# Designing an antibody against a mycobacterial polyketide cyclase family protein

The surface this antibody covers is a largely hydrophobic helical stretch with an arginine at each end, together with a histidine on a nearby strand and the nonpolar loop that follows it. It belongs to a Mycobacteriales protein of the polyketide cyclase / dehydrase and lipid transport family. The binder is an Fv, the paired variable domains of a heavy and a light chain.

Target sequence: MERLPYIDEHAIAIHASPDDTWSALLRKTCRDPADPTTVPVGFKLEEATAPRRLALKGRHLFAIYRLVFELDPEPHGVRLRALTFAAFPGLRGRMYRALVIGSGGHRVVVRRMLRRVAAQVASPYSHSRQGRRP

Starting antibody: VH: EVQLVQSGAEVKKPGSSVKVSCKASGGYSGNLVISWVRQAPGQGLEWMGVIIPSYDLINYAQKFQGRVTITADESTSTAYMELSSLRSEDTAVYYCARLSKYHIFNLVLDYWGQGTLVTVSS VL: NFMLTQPHSVSESPGKTVTISCTRSSGSIRDSPVQWYQQRPGSAPTTVIYDAFDRPSGVPDRFSGSIDSSSNSASLTISGLKTEDEADYYCQSIDSDEFDYVFGGGTKLTVL

Folding the sequences together gives this model.
């Protein structure tokens, strides 16, 4: 299933360095933030190219998917993008697609994830204490 | 907040049918998706089926295939579960349950009705 | 088509820690999400853990979940037990070949 249908893309602007955003992304996606292979149950790590790209793939219930996070440097921070590719095989897949995509639930969950990463960057982790400039 | 309010308790004879209603109300009135779960006295939870009315999709648990009919009326945000050919073993509390947007990928049953006791006795 | 097996009952004293297991009979426990529900007498179930590890908003962090692939099981751990934790606990997963919810048999937690 190498070529999965494109579903959507969501993005958020983050006022932080690419390295700090990358660390926050791992804290929100991995069980051990220091080890990107500790992805959530049902995922396999496809790529972790710090601090630019994190790609997860796998099967979750009735979907086969790729979830790709890209960090695009900007003059005042990072644009964090989440790209979703998925297939929903068979009748059970069509039911699952209706529940997840058709309901708008996928959009809600992905946007919440992006906001959680942004909130994590605001943590008193060393960037906030070390990188502050009045 | 989504609320699920079910019809009242019923006493039925063996061989008859029962139809339980579940009205969804509260802040979110989008896609009506209702599962039905039952629980016999002192026993565990047992999933019966789900309806997704906007996509005309229904799925029944194999154990209940042929005896359960799940329907919905989107205009009133109400789902119905009808169980036919009742037996004493069908005595249970019947719950309707609904998914939350936040946990949708995992199909988590986050919202439950208060339950409807159906007693089947001769 | 698999079953989820839980201990029938567990008990422990207030302040202590309890772990409730949920063992999948066939296929991998990692194949589908595992949810944990708490049910108090006379009430509908409520979610305490979803996706094996995660807490819904409002659930205390003394509730945690885990997976053990070698025993093909999920576990619910409750630390700092309180008398209000006395309830029935159900694990639940999804049959990935069917669109079917599979519940464990339930575990009665007694806090003595």
């Amino acid at each position: 299933m190498e070529r999965l249908p494109y579903i959507d893309e969501h993005a958020i602007a983050i006022h932080a360095s690419p390295d700090d955003t990358w660390s926050a992304l791992l804290r929100k996606t991995c069980r051990d933030p220091a080890d990107p292979t500790t992805v959530p149950v049902g995922f396999k790590l496809e790529e972790a190219t710090a601090p630019r790209r994190l790609a997860l793939k796998g099967r979750h219930l009735f979907a086969i998917y790729r979830l790709v996070f890209e960090l695009d440097p900007e003059p005042h921070g990072v644009r964090l993008r989440a790209l979703t590719f998925a297939a929903f095989p068979g009748l059970r897949g069509r039911m699952y697609r209706a529940l997840v995509i058709g309901s708008g639930g996928h959009r809600v969950v992905v946007r919440r994830m992006l906001r959680r990463v942004a909130a994590q960057v605001a943590s008193p982790y060393s960037h906030s204490r070390q990188g502050r400039r009045p | 907040e989504v609320q699920l309010v079910q019809s009242g308790a019923e006493v039925k004879k063996p061989g008859s049918s029962v139809k339980v209603s579940c009205k969804a109300s509260g802040g979110y009135s989008g896609n009506l998706v209702i599962s039905w779960v039952r629980q016999a006295p002192g026993q565990g939870l047992e999933w019966m089926g789900v309806i997704i009315p906007s996509y005309d999709l229904i799925n029944y648990a194999q154990k209940f295939q042929g005896r359960v009919t799940i329907t919905a009326d989107e205009s009133t945000s109400t789902a119905y579960m009808e169980l036919s050919s009742l037996r004493s073993e069908d005595t249970a509390v019947y719950y309707c349950a609904r998914l939350s947007k936040y946990h949708i990928f995992n199909l988590v049953l986050d919202y439950w009705g208060q339950g409807t006791l159906v007693t089947v006795s001769s | 088509n698999f079953m989820l097996t839980q201990p029938h009952s567990v008990s422990e004293s207030p302040g202590k820690t309890v772990t409730i297991s949920c063992t999948r009979s066939s296929g991998s426990i990692r194949d589908s999400p595992v949810q944990w529900y708490q049910q108090r007498p006379g009430s509908a179930p409520t979610t305490v853990i979803y996706d094996a590890f995660d807490r819904p908003s409002g659930v205390p962090d003394r509730f945690s979940g885990s997976i053990d692939s070698s025993s093909n099981s999920a576990s619910l751990t409750i630390s700092g037990l309180k008398t209000e934790d006395e309830a029935d606990y159900y694990c639940q997963s999804i049959d990935s070949d069917e669109f079917d919810y599979v519940f464990g048999g339930g575990t009665k937690l007694t806090v003595l």

All structures and binding effects here come from computation, not from experiment. Residues are numbered sequentially along each chain, without an antibody numbering scheme.

At the start, the third heavy-chain binding loop, CDR-H3, spans the site from target His60 to Arg112. CDR-H1 and CDR-H2 cover the target from Met95 to Ser103, while the light chain's CDR-L3 meets target Leu61, Phe62 and the helix around Arg92. Each candidate is made from the best design so far, called the template, and compared with it.

1. What happens when heavy-chain L57E and Y102E put two glutamates at the interface? The candidate is expected to be a stronger binder, and it becomes the template. In CDR-H2, Leu57 rests against target Met95, which the glutamate only grazes. In CDR-H3, Tyr102 lies against target Val108 and Arg112, and its replacement keeps just the arginine. Heavy-chain Ile52 also gains contact with target Ala98, and heavy-chain Lys101 forms a hydrogen bond to the backbone of target Ser103. A negative charge beside the arginine plausibly helps, but neither mutation can be credited separately.

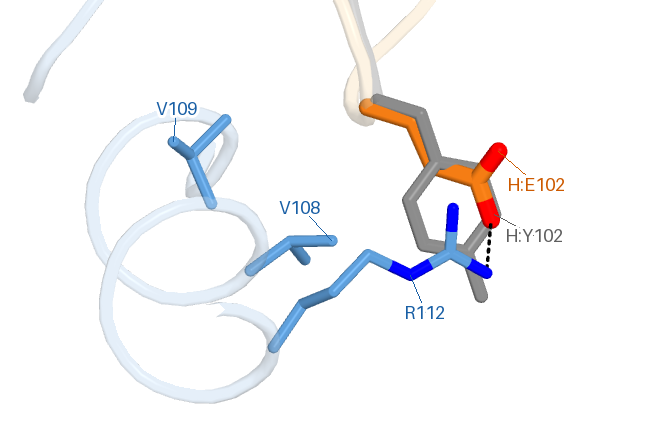
Heavy-chain Y102E, with the old side chain in gray, the new one in orange, and target Val108, Val109 and Arg112 in blue. Throughout, dashed lines are the polar contacts of just the one model drawn; the discussion ignores those that don't recur across predictions.

2. How does the antibody fare with heavy-chain F105K and light-chain E98T? The pair is predicted to be damaging and is dropped. Heavy-chain Phe105 nestles against target Val100, His106 and Val109 and makes backbone hydrogen bonds to target His60 and Tyr96. Lysine retains only the bond to His60, and its charge seems a poor match for the valines. In CDR-L3, threonine gives up the salt bridge from Glu98 to target Arg92, while light-chain Ile94 loses target Leu61 and Phe62. Either mutation could outweigh the contacts gained elsewhere on the heavy chain.

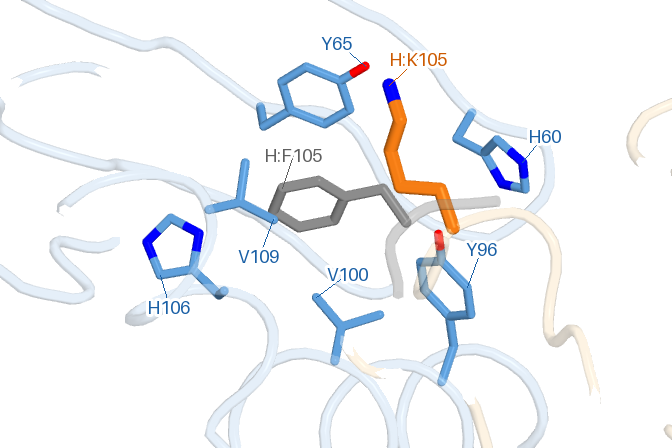
Heavy-chain F105K among target His60, Tyr96, Val100, His106 and Val109.

3. What about two aromatic residues in CDR-H3, through heavy-chain E102Y and I104F? A far weaker binder is expected, so the template stays. In the template, heavy-chain Glu102 contacts target Arg112, and heavy-chain Ile104 fits against target Leu99, Val100 and Gly105. The candidate cannot be placed reliably on the target, leaving its contacts unknown. Since the starting antibody accommodates Tyr102, suspicion falls more on the bulky phenylalanine.

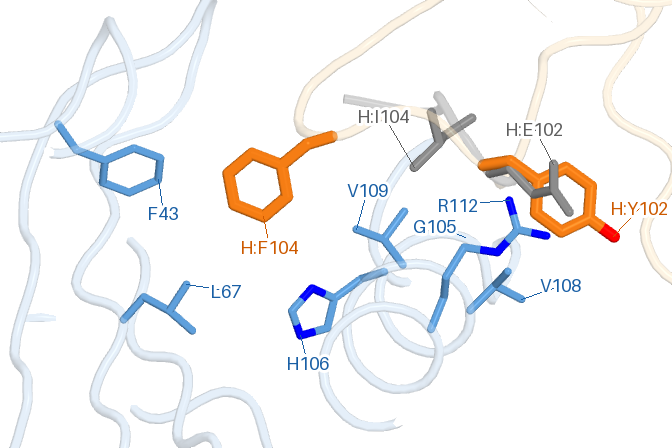
Heavy-chain I104F and E102Y laid onto the template's pose, near target Gly105, His106, Val108, Val109 and Arg112.

4. What does heavy-chain Y55E do by itself? It is predicted to be advantageous and is carried forward. In the template, this CDR-H2 tyrosine contacts only target Gly102, whereas glutamate lies against both Ala98 and Gly102. These small residues leave an open patch that may suit a slimmer, more flexible side chain, and the target's many arginines may favor the charge, although no salt bridge appears. The gain comes despite heavy-chain Glu102 losing its contact with target Arg112.

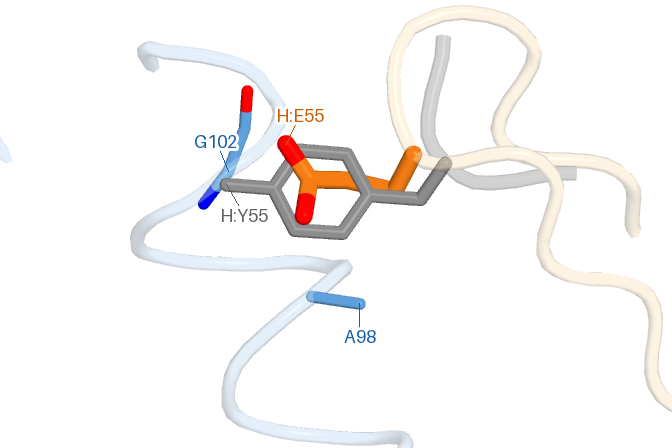
Heavy-chain Y55E beside target Ala98 and Gly102.

5. How does CDR-L3 respond to light-chain D95N and S96M? Predicted binding weakens, and neither mutation is kept. Light-chain position 95 only brushes target Phe62 with either side chain. Methionine extends the serine's contact with target Phe62 to Leu61 as well, but light-chain Ile94 loses its own contact with that leucine. The longer side chain may simply displace a neighbor, though the loss of the aspartate's charge could also matter.

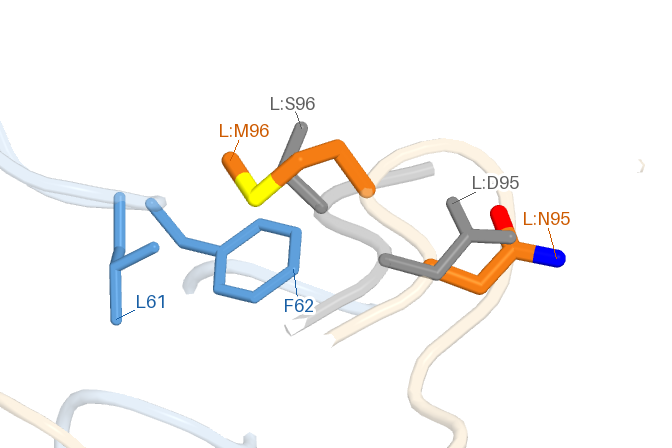
Light-chain S96M and D95N with target Leu61 and Phe62.

6. What follows when heavy-chain N106I swaps an amide for a hydrocarbon? This candidate is expected to be a weaker binder and is set aside. Asn106, in CDR-H3, forms a hydrogen bond with target His60. Isoleucine has no polar side-chain atom to offer and makes only glancing contact with the histidine, so the missing bond is the likely cost.

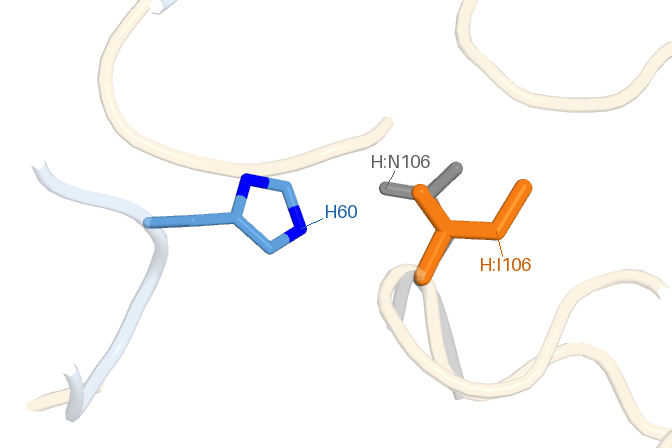
Heavy-chain N106I next to target His60.

7. Where do heavy-chain K101P and light-chain S96T take the design? Together they are predicted to be advantageous, and both enter the template. In CDR-H3, Lys101 contacts target Gly105 and Val108, and proline keeps only the valine. In CDR-L3, threonine sits against target Phe62 just as serine does. The contacts do not explain the gain. Proline might steady the loop in its bound shape, or threonine's extra methyl group might improve the fit.

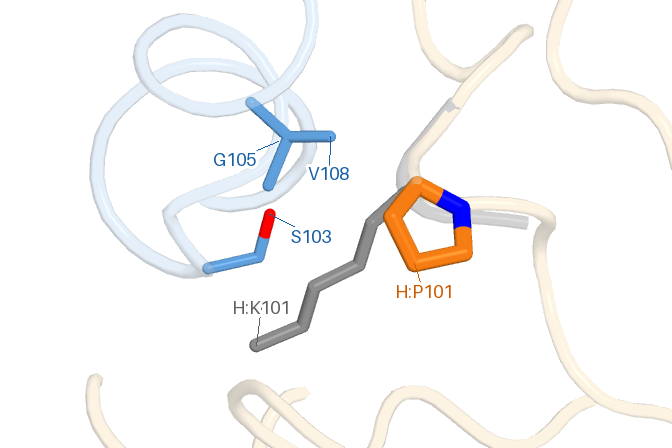
Heavy-chain K101P with target Ser103, Gly105 and Val108.

8. What is the effect of heavy-chain N106S, a smaller polar residue? The mutation is predicted to be damaging, and asparagine stays. Serine loses the hydrogen bond to target His60 and finds no lasting partner. Heavy-chain Phe105 gains packing against that histidine but loses its backbone bond to target Tyr96. Heavy-chain Pro101 also parts from target Val108, and light-chain Phe99 from target Arg92. Taken with candidate 6, this suggests that the position needs both polarity and reach.

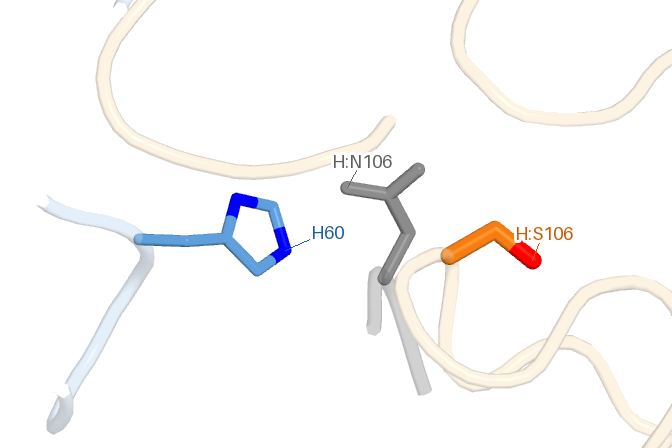
Heavy-chain N106S next to target His60.

9. How does heavy-chain I58T affect the design? It is predicted to be tolerated, with essentially no change, so the template keeps isoleucine. Either residue at this CDR-H2 position merely skims target Met95, which probably leaves little to gain or lose by making it more polar.

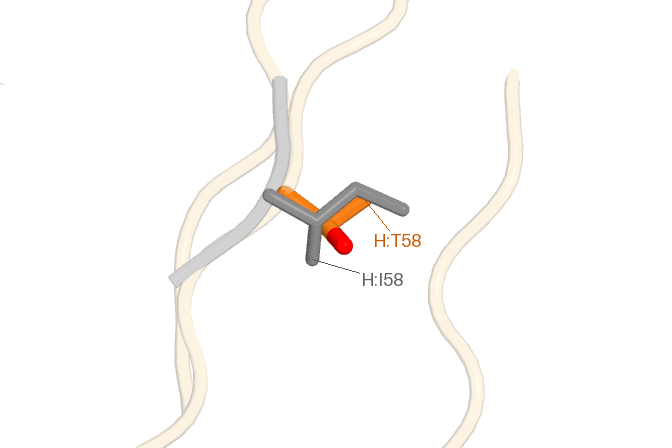
Heavy-chain I58T, with no target residue close enough to be drawn.

10. What comes of heavy-chain L107Y in CDR-H3? The result is expected to be a much weaker binder and is discarded. Leucine sits against target Leu61 and Tyr96, while tyrosine leaves both for target Leu99, which heavy-chain Leu99 now also touches. Meanwhile, heavy-chain Phe105 loses its backbone hydrogen bonds to target His60 and Tyr96 and its contact with target His106. The larger ring apparently cannot fit the leucine's place and disturbs the neighboring part of the loop.

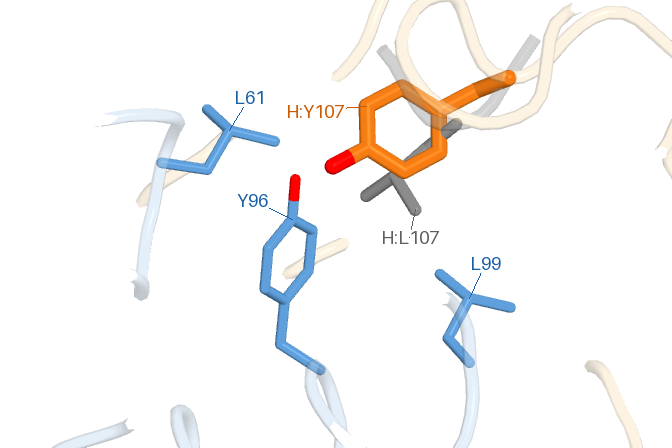
Heavy-chain L107Y among target Leu61, Tyr96 and Leu99.

11. What does heavy-chain V50Q change in CDR-H2? Weaker binding is predicted, and valine remains. The valine scarcely reaches target Leu99, whereas the longer glutamine presses against it. Added contact need not be favorable: placing an amide against a leucine may strip away its water without supplying a hydrogen-bond partner.

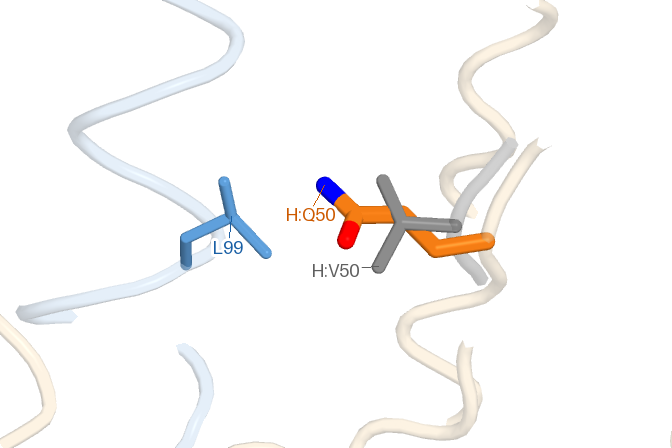
Heavy-chain V50Q beside target Leu99.

12. How do heavy-chain S54R and light-chain D54Y work out together? They are predicted to be tolerated but bring no clear gain, so neither is adopted. Heavy-chain Ser54 forms a hydrogen bond to the backbone of target Gly102, which arginine only grazes, and heavy-chain Pro101 loses target Val108. Light-chain Asp54, in CDR-L2, pairs with target Arg31 in the starting antibody but has no stable contact in this template, and neither does tyrosine. The lost contacts may be minor, or the two mutations may offset each other.

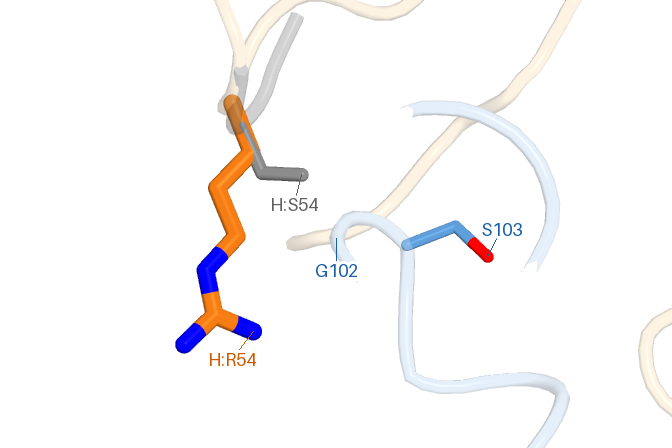
Heavy-chain S54R near target Gly102 and Ser103.

13. What happens when heavy-chain I104F is paired with light-chain D97E? The combination is predicted to be severely damaging and is not kept. Phenylalanine preserves the isoleucine's contacts with target Val100 and Gly105 and extends to His106 and Val109. However, heavy-chain Phe105 loses target Val100 and His106 while gaining packing against His60, and heavy-chain Pro101 loses target Val108. In CDR-L3, Glu97 turns a faint contact with target Arg92 into a backbone hydrogen bond. The adjacent phenylalanines seem to compete for one surface. Candidate 3 also points to I104F, although that mutation is never tested alone.

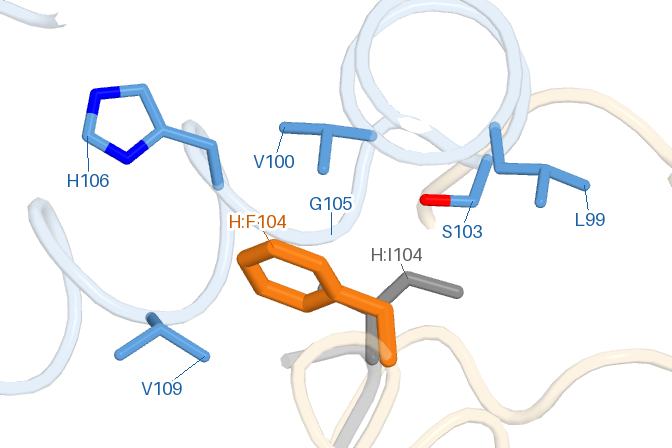
Heavy-chain I104F among target Leu99, Val100, Gly105, His106 and Val109.

14. What results from heavy-chain G30S and E55Y? The candidate is expected to be a weaker binder, leaving the template unchanged. Position 30, in CDR-H1, makes no persistent target contact as glycine or serine. The restored tyrosine touches target Ala98 and Gly102 just as glutamate does, so contacts do not account for the difference. The outcome agrees with candidate 4 and suggests that glutamate's charge or size matters more than which residues it touches, though G30S may contribute.

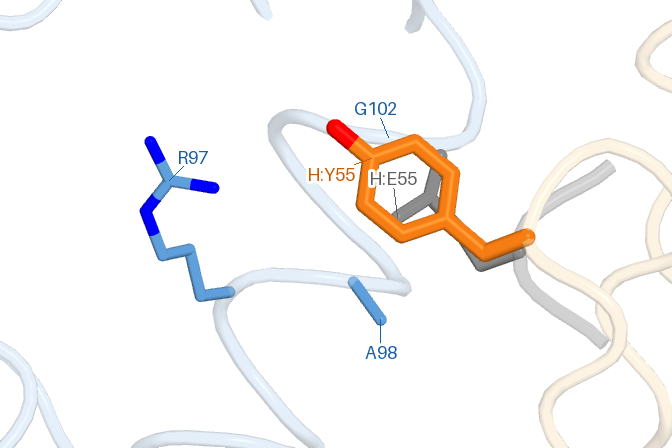
Heavy-chain E55Y with target Arg97, Ala98 and Gly102.

The best design overall is candidate 7, which carries heavy-chain Y55E, L57E, K101P and Y102E plus light-chain S96T. It is expected to be a far stronger binder than the starting antibody, with moderate confidence in its modelled interface.

Final antibody: VH: EVQLVQSGAEVKKPGSSVKVSCKASGGYSGNLVISWVRQAPGQGLEWMGVIIPSEDEINYAQKFQGRVTITADESTSTAYMELSSLRSEDTAVYYCARLSPEHIFNLVLDYWGQGTLVTVSS VL: NFMLTQPHSVSESPGKTVTISCTRSSGSIRDSPVQWYQQRPGSAPTTVIYDAFDRPSGVPDRFSGSIDSSSNSASLTISGLKTEDEADYYCQSIDTDEFDYVFGGGTKLTVL

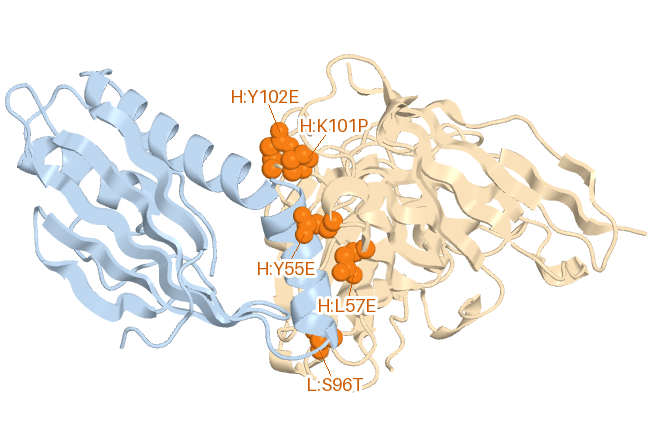
The whole final complex, with the target in pale blue, the antibody in pale orange and the side chains that differ from the start as orange spheres.

For this target, the predictions favor an intact core in CDR-H3. That means medium-sized aliphatic side chains at heavy-chain Ile104 and Leu107, an aromatic ring at heavy-chain Phe105 against target Val100, His106 and Val109, and an amide at heavy-chain Asn106 that reaches target His60. Light-chain Pro33, Ile94 and Phe99, none of them varied, add nonpolar contact around target Leu61, Phe62 and the nearby helix.

Around that core, the predictions favor glutamate over tyrosine at heavy-chain position 55. Glutamates at heavy-chain positions 57 and 102 are supported as a pair, as are heavy-chain Pro101 and light-chain Thr96. They weigh against glutamine at heavy-chain position 50, against losing the hydrogen bond from heavy-chain Asn106, and probably against lysine in place of heavy-chain Phe105. Most strongly, they disfavor a bulky ring at heavy-chain position 107 and, by inference, at 104, where new contacts appear to come at the expense of those the loop already makes.